Reading the interface between a minibinder and CbrC

The starting design is a helical minibinder of 80 residues, modelled against the UPF0167 protein CbrC.

Target sequence: MTQNIRPLPQFKYHPKPLETGAFEQDKTVECDCCEQQTSVYYSGPFYCVDEVEHLCPWCIADGSAAEKFAGSFQDDASIEGVEFEYDEEDEFAGIKNTYPDEMLKELVERTPGYHGWQQEFWLAHCGDFCVFIGYVGWNDIKDRLDEFANLEEDCENFGIRNSDLAKCLQKGGHCQGYLFRCLHCGKLRLWGDFS

Starting binder: GIYEKLKELFIKLVKKFIEEEVSEELDDEEKEEFFEYAIGYMEWATELVRRSKKKKGYDEEQMKKLFKNIIRYLYKKFRR

Structure prediction before any mutation:
């Protein structure tokens, strides 16, 4: 069976989706996009009008799932640096986009999402989106603090003081961290939220 | 306005989801907790649906379907 030896696709902004748990492997299911059986599947966020339960990695990576269902894996309003226009009568007038369309499509239409406690948010740096590395607590980052571009600023952005990280940040806990890395300078960035 | 109507629709769909899709999975306290959790997303969900309507030309039924899928996702987050 070609499905059993088919290598997983590469995802520019989510490079290790098995390690993050974005893809599950506990059973064989039918991919809702290509209708083929798959033992590796995605059940994370996917915003569309159809009832989509399982997607195989290949239909995400080539964009066919997003095309078939007119769906997205990220909310573009939940991406750092995306700006919106509003008018006096209608709050939303359009996206004042600061990123090229093909760059947004790679993240929004061809990148599996991650799972947060609250609304997921995707960090950017050096004019590009960061890669999502995984879920972290203090013990995962305490020996890497010098790798962060500006950890104090990151903490302020999700509502925690830098001095409180050590006692609050816990993988899978009430205050969870989401680790990102810049593709261009290699610096780390942190997002976080509360259950 | 349109935002208020969409917010009212979201509230109705959350209540409907609780009563029709997950009522046997949750006790009364859990139903109240999920309702409050989902309402915490109301502004975000409403904006996402409104943007999707403008970008893709969704009609009322398509907006309801998008809301329902958002609520299912919120339920999955709640149950983790």
């Amino acid at each position: 069976m070609t499905q059993n030896i088919r290598p997983l696709p590469q995802f520019k902004y989510h490079p290790k989706p098995l390690e993050t748990g974005a893809f599950e492997q506990d059973k064989t299911v039918e991919c809702d996009c290509c209708e083929q059986q798959t033992s590796v599947y995605y059940s994370g966020p996917f915003y569309c009008v159809d009832e989509v339960e399982h997607l195989c990695p290949w239909c995400i990576a080539d964009g066919s799932a997003a095309e078939k269902f007119a769906g997205s894996f990220q909310d573009d309003a939940s991406i750092e640096g995306v700006e919106f226009e509003y008018d006096e009568e209608d709050e939303f007038a359009g996206i004042k986009n600061t990123y090229p369309d093909e760059m947004l499509k790679e993240l929004v239409e061809r990148t599996p999402g991650y799972h947060g406690w609250q609304q997921e948010f995707w960090l950017a740096h050096c004019g590009d989106f960061c890669v999502f590395i995984g879920y972290v607590g203090w013990n995962d980052i305490k020996d890497r603090l010098d790798e962060f571009a500006n950890l104090e600023e990151d903490c302020e952005n999700f509502g925690i003081r830098n001095s409180d990280l050590a006692k609050c940040l816990q993988k899978g806990g009430h205050c969870q961290g989401y680790l990102f890395r810049c593709l261009h300078c290699g610096k780390l960035r942190l997002w976080g939220d509360f259950s | 306005g349109i935002y208020e109507k969409l917010k009212e629709l979201f509230i109705k769909l959350v209540k409907k989801f609780i009563e029709e899709e997950v009522s046997e999975e949750l006790d009364d306290e859990e139903k109240e907790e999920f309702f409050e959790y989902a309402i915490g997303y109301m502004e975000w969900a409403t904006e996402l649906v409104r943007r999707s309507k403008k970008k893709k030309g969704y009609d009322e039924e398509q907006m309801k379907k998008l809301f329902k899928n958002i609520i299912r996702y919120l339920y999955k987050k709640f149950r983790r």

The binder lays its second and third helices across a site made mostly of loops. Helix 2 runs past target W117 to Q119, Y47, the acidic D75 and D76, and the aromatic F84 and F92. Helix 3 follows target Y47 to E51 and reaches H115 and E120. Nothing here is measured in a lab: structures and outcomes alike are computed predictions.

Each step makes substitutions in the template, the best design so far, and is compared with it. Substitutions always refer to the binder.

1. Binder R51 forms salt bridges with target D75 and D76 and rests against F84 and F92. Does R51H make the binder less effective in the prediction? No, it is about equally effective, and the template stays. Histidine hydrogen-bonds to D75 and keeps both aromatic contacts, while the binder's N-terminal end picks up target D90. The salt bridges appear replaceable.

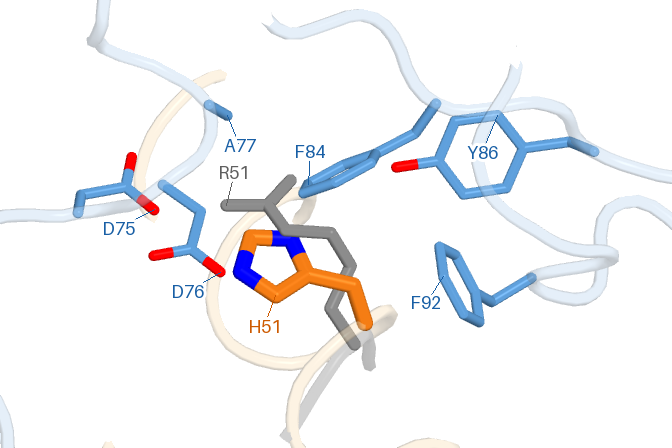
R51H near target D75, D76, F84 and F92, with the old side chain gray, the new one orange and target residues blue. In every panel, a dashed line is a polar contact in that particular model; only those that persist from model to model count as bonds in the text.

2. Binder K65, in helix 3, lies against target V49. Should K65R count as a predicted gain of binding? No, it is neutral and is set aside. Arginine keeps that contact and adds a hydrogen bond to the V49 backbone, but binder Y73 slips off target H115. Either long, basic side chain seems to serve.

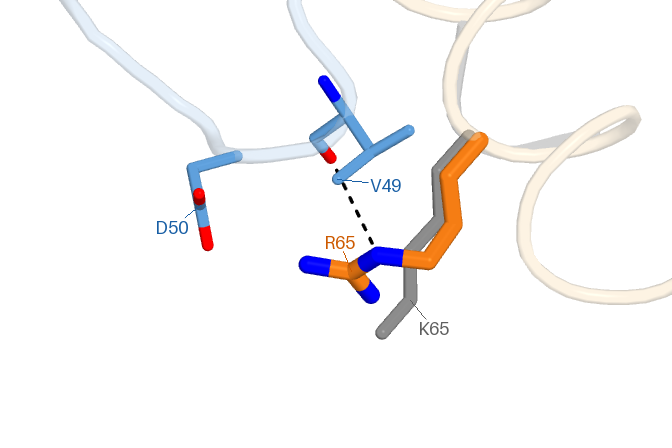
K65R beside target V49 and D50.

3. Binder R50, in helix 2, pairs with the charge of target D90. With R50Y, would predicted binding get stronger? Yes, and this becomes the template. Tyrosine hydrogen-bonds to target E91 and leans on F92. A ring with a polar tip may suit this mixed acidic and aromatic loop, enough to outweigh losing both the D90 salt bridge and the one from binder R51 to target D76.

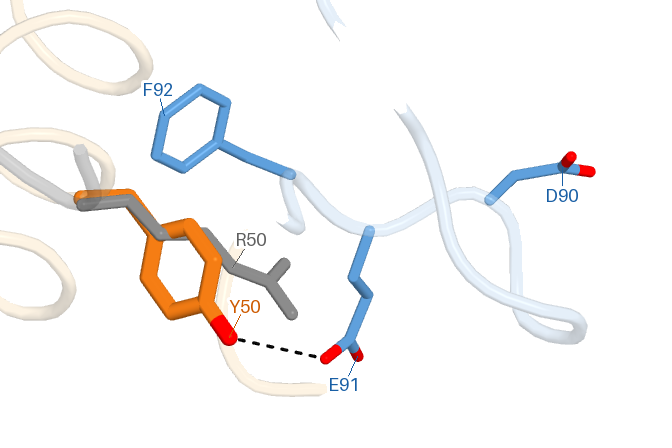
R50Y with target D90, E91 and F92.

4. In helix 3, binder Q62 grazes target V49, while Y73 sits against P45 and E120 and hydrogen-bonds to the latter. Does Q62M + Y73D leave the binder less effective in the model? Yes, so the pair is dropped. Methionine still only grazes V49, aspartate keeps just P45, and binder K77 loses its bond to the target G116 backbone. Removing a ring and placing an acid near E120 is the likelier cause, though neither substitution is tried alone.

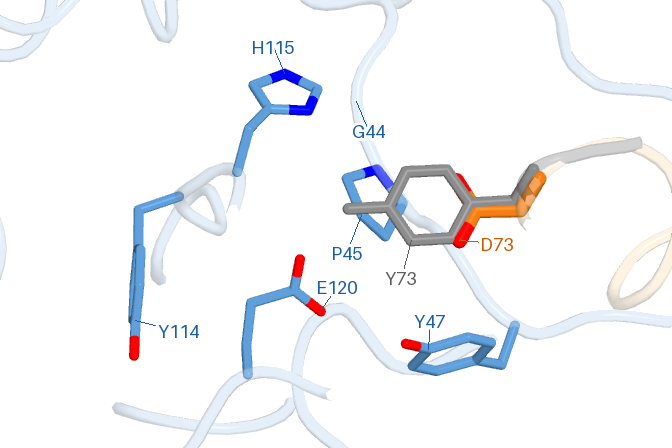
Y73D among target P45, H115 and E120.

5. Binder Y37 and K56, toward opposite ends of helix 2, hydrogen-bond to the backbones of target W117 and A70, respectively. Is Y37K + K56S expected to gain binding? No, it is neutral, and the template stands. Lysine only brushes target S195, and serine finds no lasting partner. Both bonds disappear at little cost, suggesting that neither is essential.

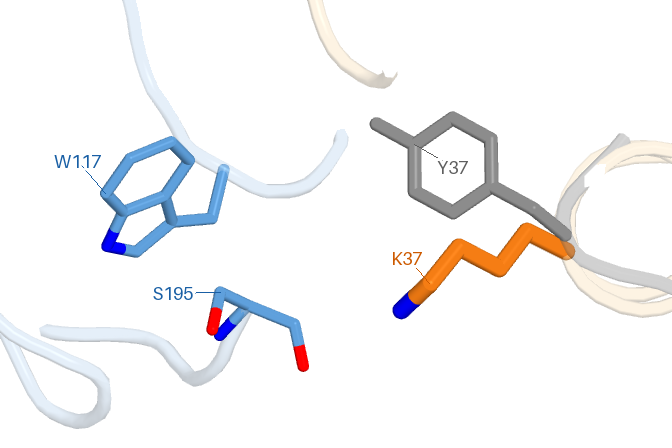
Y37K with target W117 and S195.

6. Binder N69, in helix 3, hydrogen-bonds to the backbone at target C48 and D50. If the binder carried N69G, would its modelled binding strengthen? No, it would weaken, and N69 stays. Glycine makes no stable contact. Having no side chain, it probably leaves a gap, and its flexibility may also loosen the helix.

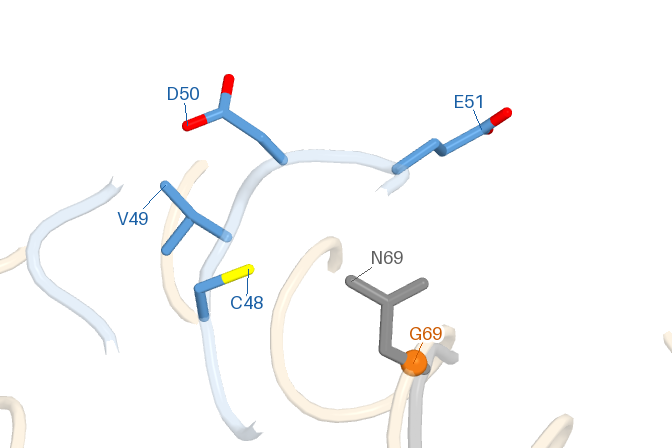
N69G facing target C48, V49, D50 and E51.

7. Binder L48, in helix 2, nestles against target Y47 and D75, and N69 holds the backbone bonds just described. Does L48H + N69I reduce predicted effectiveness? No, it is about the same, and neither is kept. Histidine retains leucine's contacts and hydrogen-bonds to D75, isoleucine touches target E51, and binder R51 regains target D76. Position 69 may simply need a side chain to fill the space, or the gains along helix 2 may hide a loss.

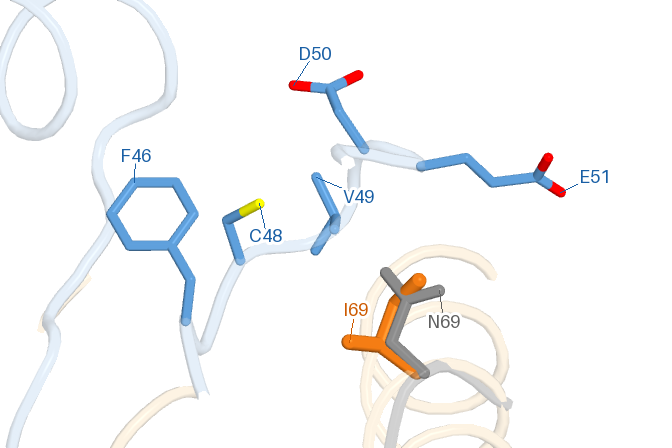
N69I beside target C48, D50 and E51.

8. Binder Y41, in helix 2, hydrogen-bonds to target Q118 and the W117 backbone and lies along Q118 and Q119. K56 bonds to the target A70 backbone. Should Y41L + K56R be considered a predicted gain? Yes, and both enter the template. Leucine rests on Q118, arginine rests on A70, and binder I70 now meets target Y47. The helices may seat better, but the contacts do not readily explain a gain that sheds hydrogen bonds, and neither substitution can be credited alone.

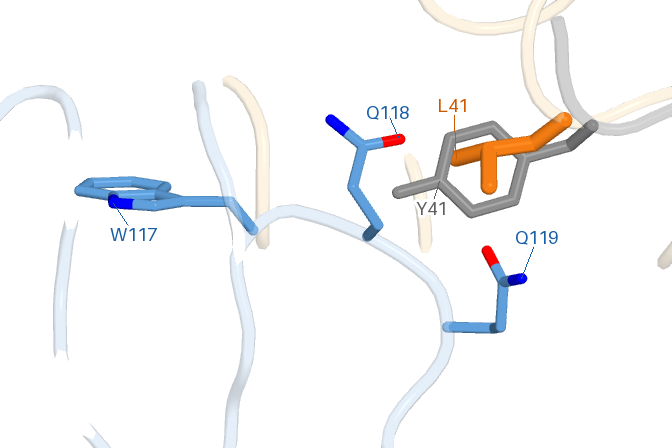
Y41L with target W117, Q118 and Q119.

9. Binder L41 touches target Q118, while K55 forms a salt bridge with D76 and lies on F92. Would L41F + K55R give stronger computed binding? No, it would stay about level, so the template is unchanged. Phenylalanine reaches Q119 too, and arginine repeats lysine's contacts. Binder K54 and I70 lose their contacts with target F92 and Y47, perhaps cancelling any benefit.

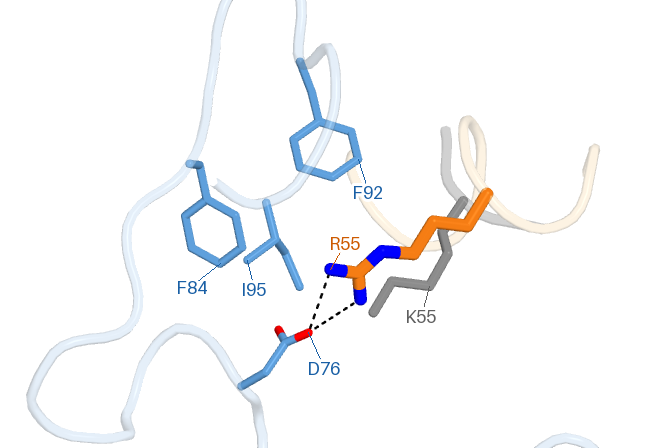
K55R near target D76, F84 and F92.

10. Binder L48 still sits against target Y47 and D75. Is L48Q predicted to make the binder less effective? No, it does about as well, and leucine remains. Glutamine touches the same residues. This spot between a ring and an acid apparently accepts polar and nonpolar side chains alike.

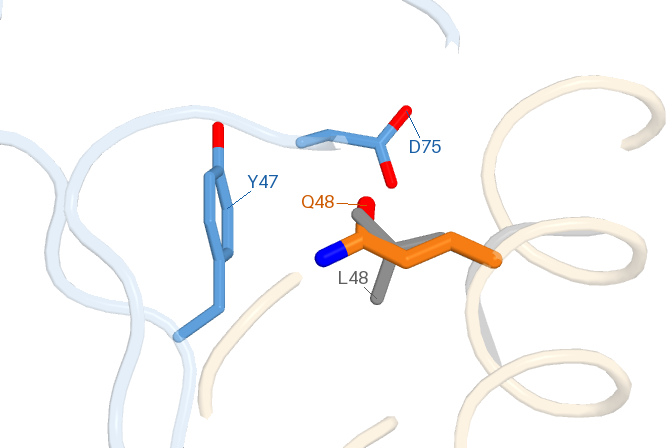
L48Q against target Y47 and D75.

11. Binder K65 continues to lean on target V49. On the present template, is K65R a gain-of-binding variant in the model? No, it is neutral again and is not adopted. Arginine contacts V49, this time without the backbone bond. The long stem shared by lysine and arginine is probably what V49 uses.

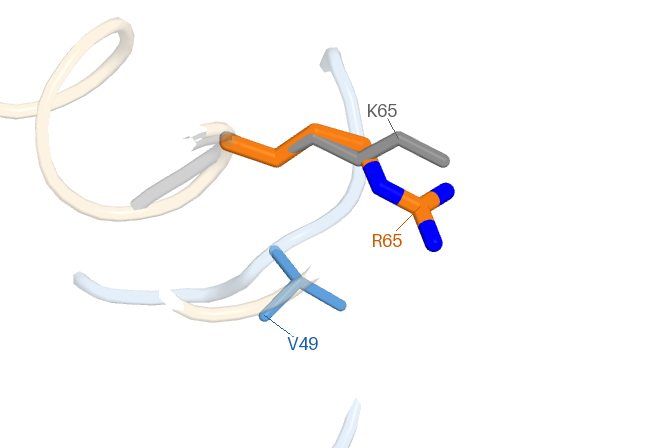
K65R next to target V49.

12. Binder L66, in helix 3, fits against target Y47 and C48, and the terminal R80 touches H115. Would L66F + R80E strengthen predicted binding? No, it would weaken sharply, and the pair is discarded. The model cannot place this binder reliably, so there are no new contacts to read. A rigid ring may crowd Y47 and C48, or added negative charge may suit this acidic site poorly.

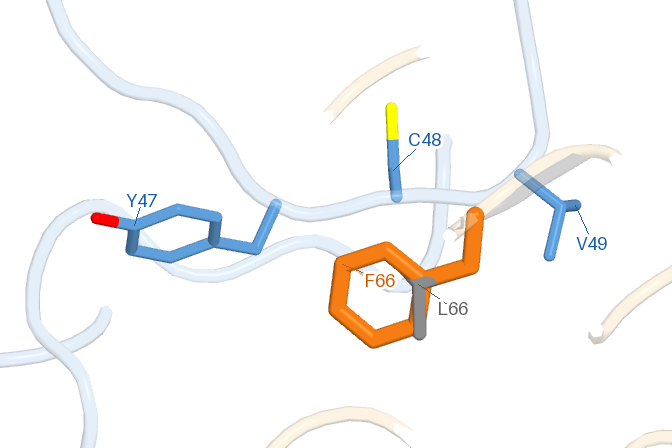
L66F by target Y47, C48 and V49, with the variant laid onto the earlier design's pose.

13. Binder neighbours K65 and L66 together cover target Y47, C48 and V49. Does K65Y + L66I make the binder less effective in the prediction? Yes, far less, and the template holds. No trustworthy binding arrangement emerges. Isoleucine branches close to the backbone and may fit poorly where leucine sat, but the tyrosine could equally be responsible.

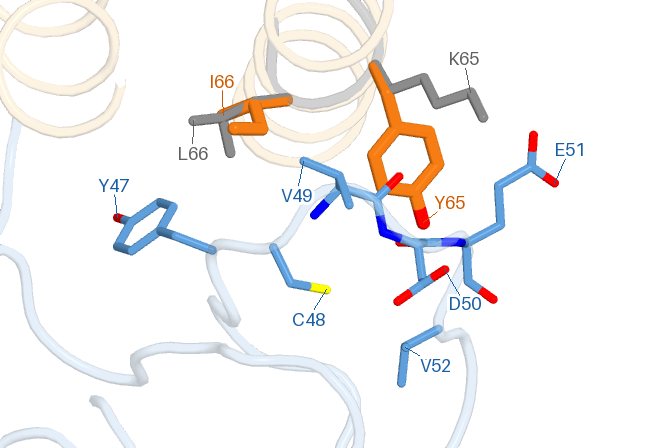
K65Y + L66I near target Y47 to V52, with the variant laid onto the earlier design's pose.

14. Binder R51 pairs with target D75 and touches F84 and F92, while L66 meets Y47 and C48. Is R51M + L66M a predicted gain? No, it is neutral and is left behind. M51 trades D75 and F84 for target G94 and I95 while keeping F92, which binder Y3 and E47 now also touch. Binder K55 loses its salt bridge to target D76. M66 preserves leucine's contacts, suggesting that a flexible chain fits where a ring or an early branch may not.

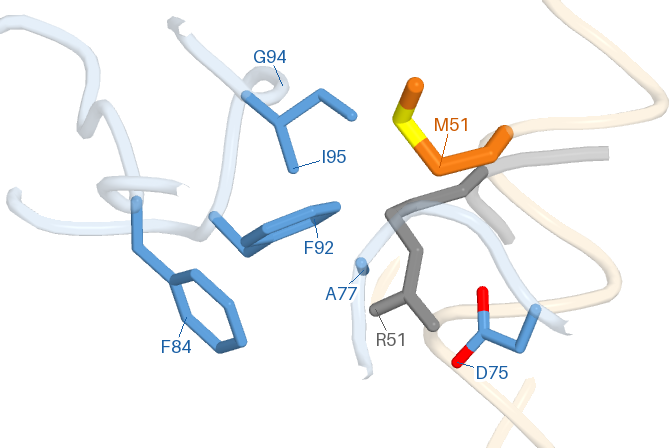
R51M among target D75, F84, F92, G94 and I95.

15. Binder K54, in helix 2, forms a salt bridge with target E91 and touches F92. K76, in helix 3, hydrogen-bonds to the target S43 backbone. Would K54E + K76H be expected to bind more strongly? No, about equally, so both lysines stay. Glutamate has no persistent contact, histidine just skims target H115, and target D76 switches from binder K55 to R51. These lysines seem peripheral, since even a charge reversal is absorbed.

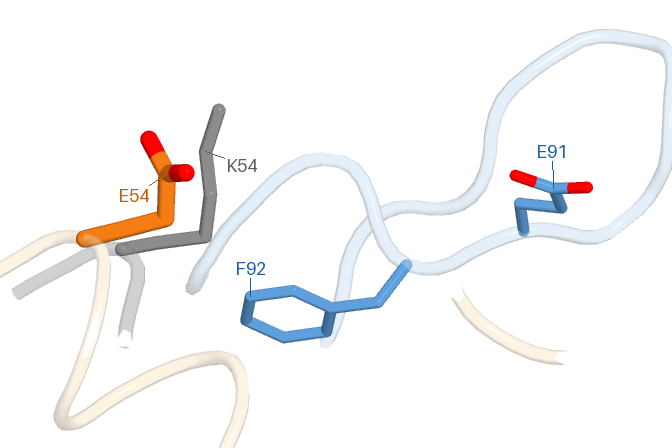
K54E beside target E91 and F92.

16. Binder L41 rests on target Q118, and L48 on Y47 and D75. Does L41F + L48F lower modelled effectiveness? No, it is much the same, and the leucines are retained. F41 adds Q119, and F48 keeps the existing partners. Both positions seem to have room for a ring without profiting from one.

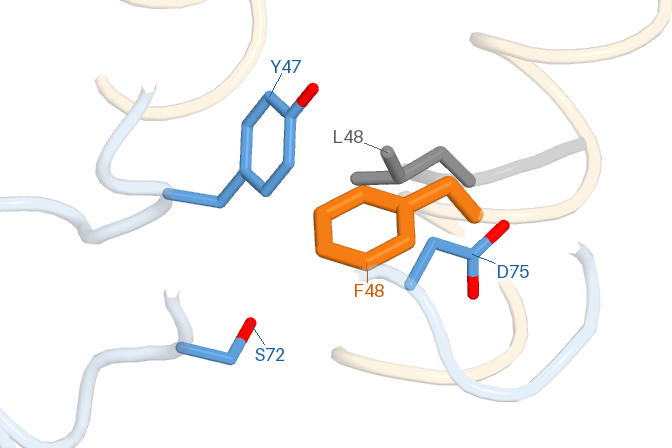
L48F with target Y47, S72 and D75.

17. Binder Y58, in the loop between helices 2 and 3, lies against target V49. Should Y58R be considered a gain in predicted binding? No, it is a large loss, and tyrosine stays. The model finds no dependable placement. Since this substitution comes alone, the effect belongs to position 58: the ring probably covers the nonpolar V49, or braces the binder's loop, in a way arginine cannot.

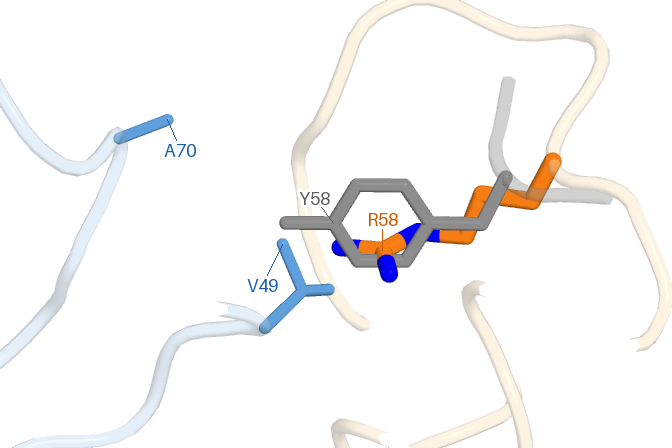
Y58R near target V49 and A70, with the variant laid onto the earlier design's pose.

18. Binder Y37 bonds to the target W117 backbone, while W44, in helix 2, sits against Y47 and Q119 and hydrogen-bonds to D75. With Y37F + W44F, would predicted binding strengthen? No, it would fall steeply, and neither is kept. The binder's position becomes uncertain. Step 5 gave up the Y37 bond cheaply, so suspicion falls on W44F, which shrinks the ring and removes its hydrogen-bond donor, though it is never tested alone.

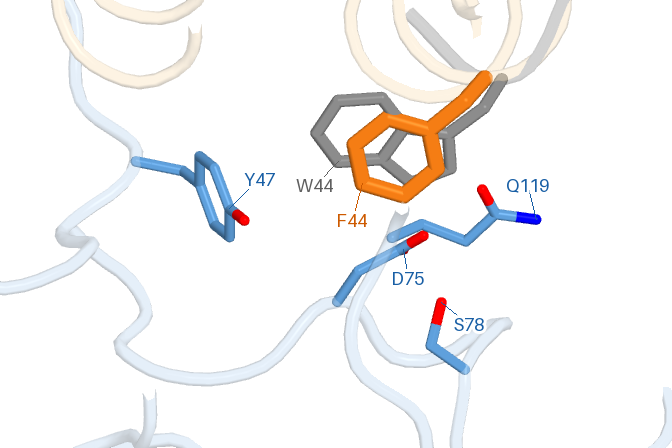
W44F among target Y47, D75, S78 and Q119, with the variant laid onto the earlier design's pose.

The best design is the template from step 8, carrying Y41L + R50Y + K56R. Its modelled interface is confident, and it is predicted to bind far better than the start.

Final binder: GIYEKLKELFIKLVKKFIEEEVSEELDDEEKEEFFEYAIGLMEWATELVYRSKKKRGYDEEQMKKLFKNIIRYLYKKFRR

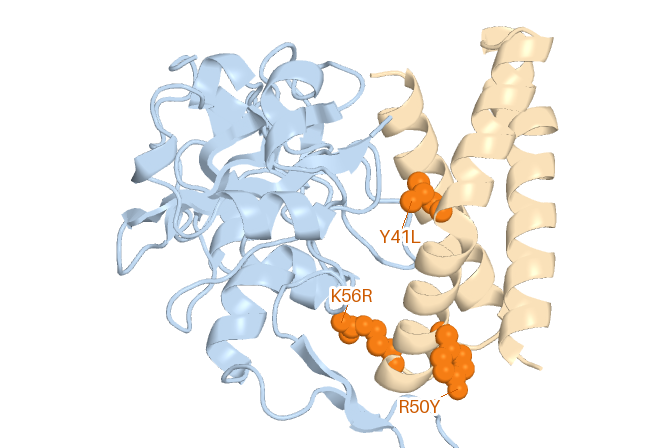
The final complex, with the target pale blue, the binder pale orange and the side chains that differ from the start as orange spheres.

The predictions favor a binder that covers target Y47 to V49 with well-fitted side chains. That means tyrosine at binder position 58 and, on the evidence of paired substitutions, tryptophan at 44 and leucine or methionine at 66. They also favor asparagine at 69 for the target's exposed backbone, with isoleucine a possible alternative, and probably tyrosine at 73 against target P45 and E120.

Tyrosine is preferred to arginine at binder position 50, although its contacts with target E91 and F92 are not evident in the final model. L41 and R56 are favored as a pair. Position 48 accepts varied side chains, 65 takes lysine or arginine, and individual salt bridges from 51, 54 and 55 appear negotiable.

The predictions argue against arginine at 58 and glycine at 69. They also advise caution with phenylalanine at 44, phenylalanine or isoleucine at 66, tyrosine at 65, and acids at 73 or 80, each of which was seen only alongside another substitution.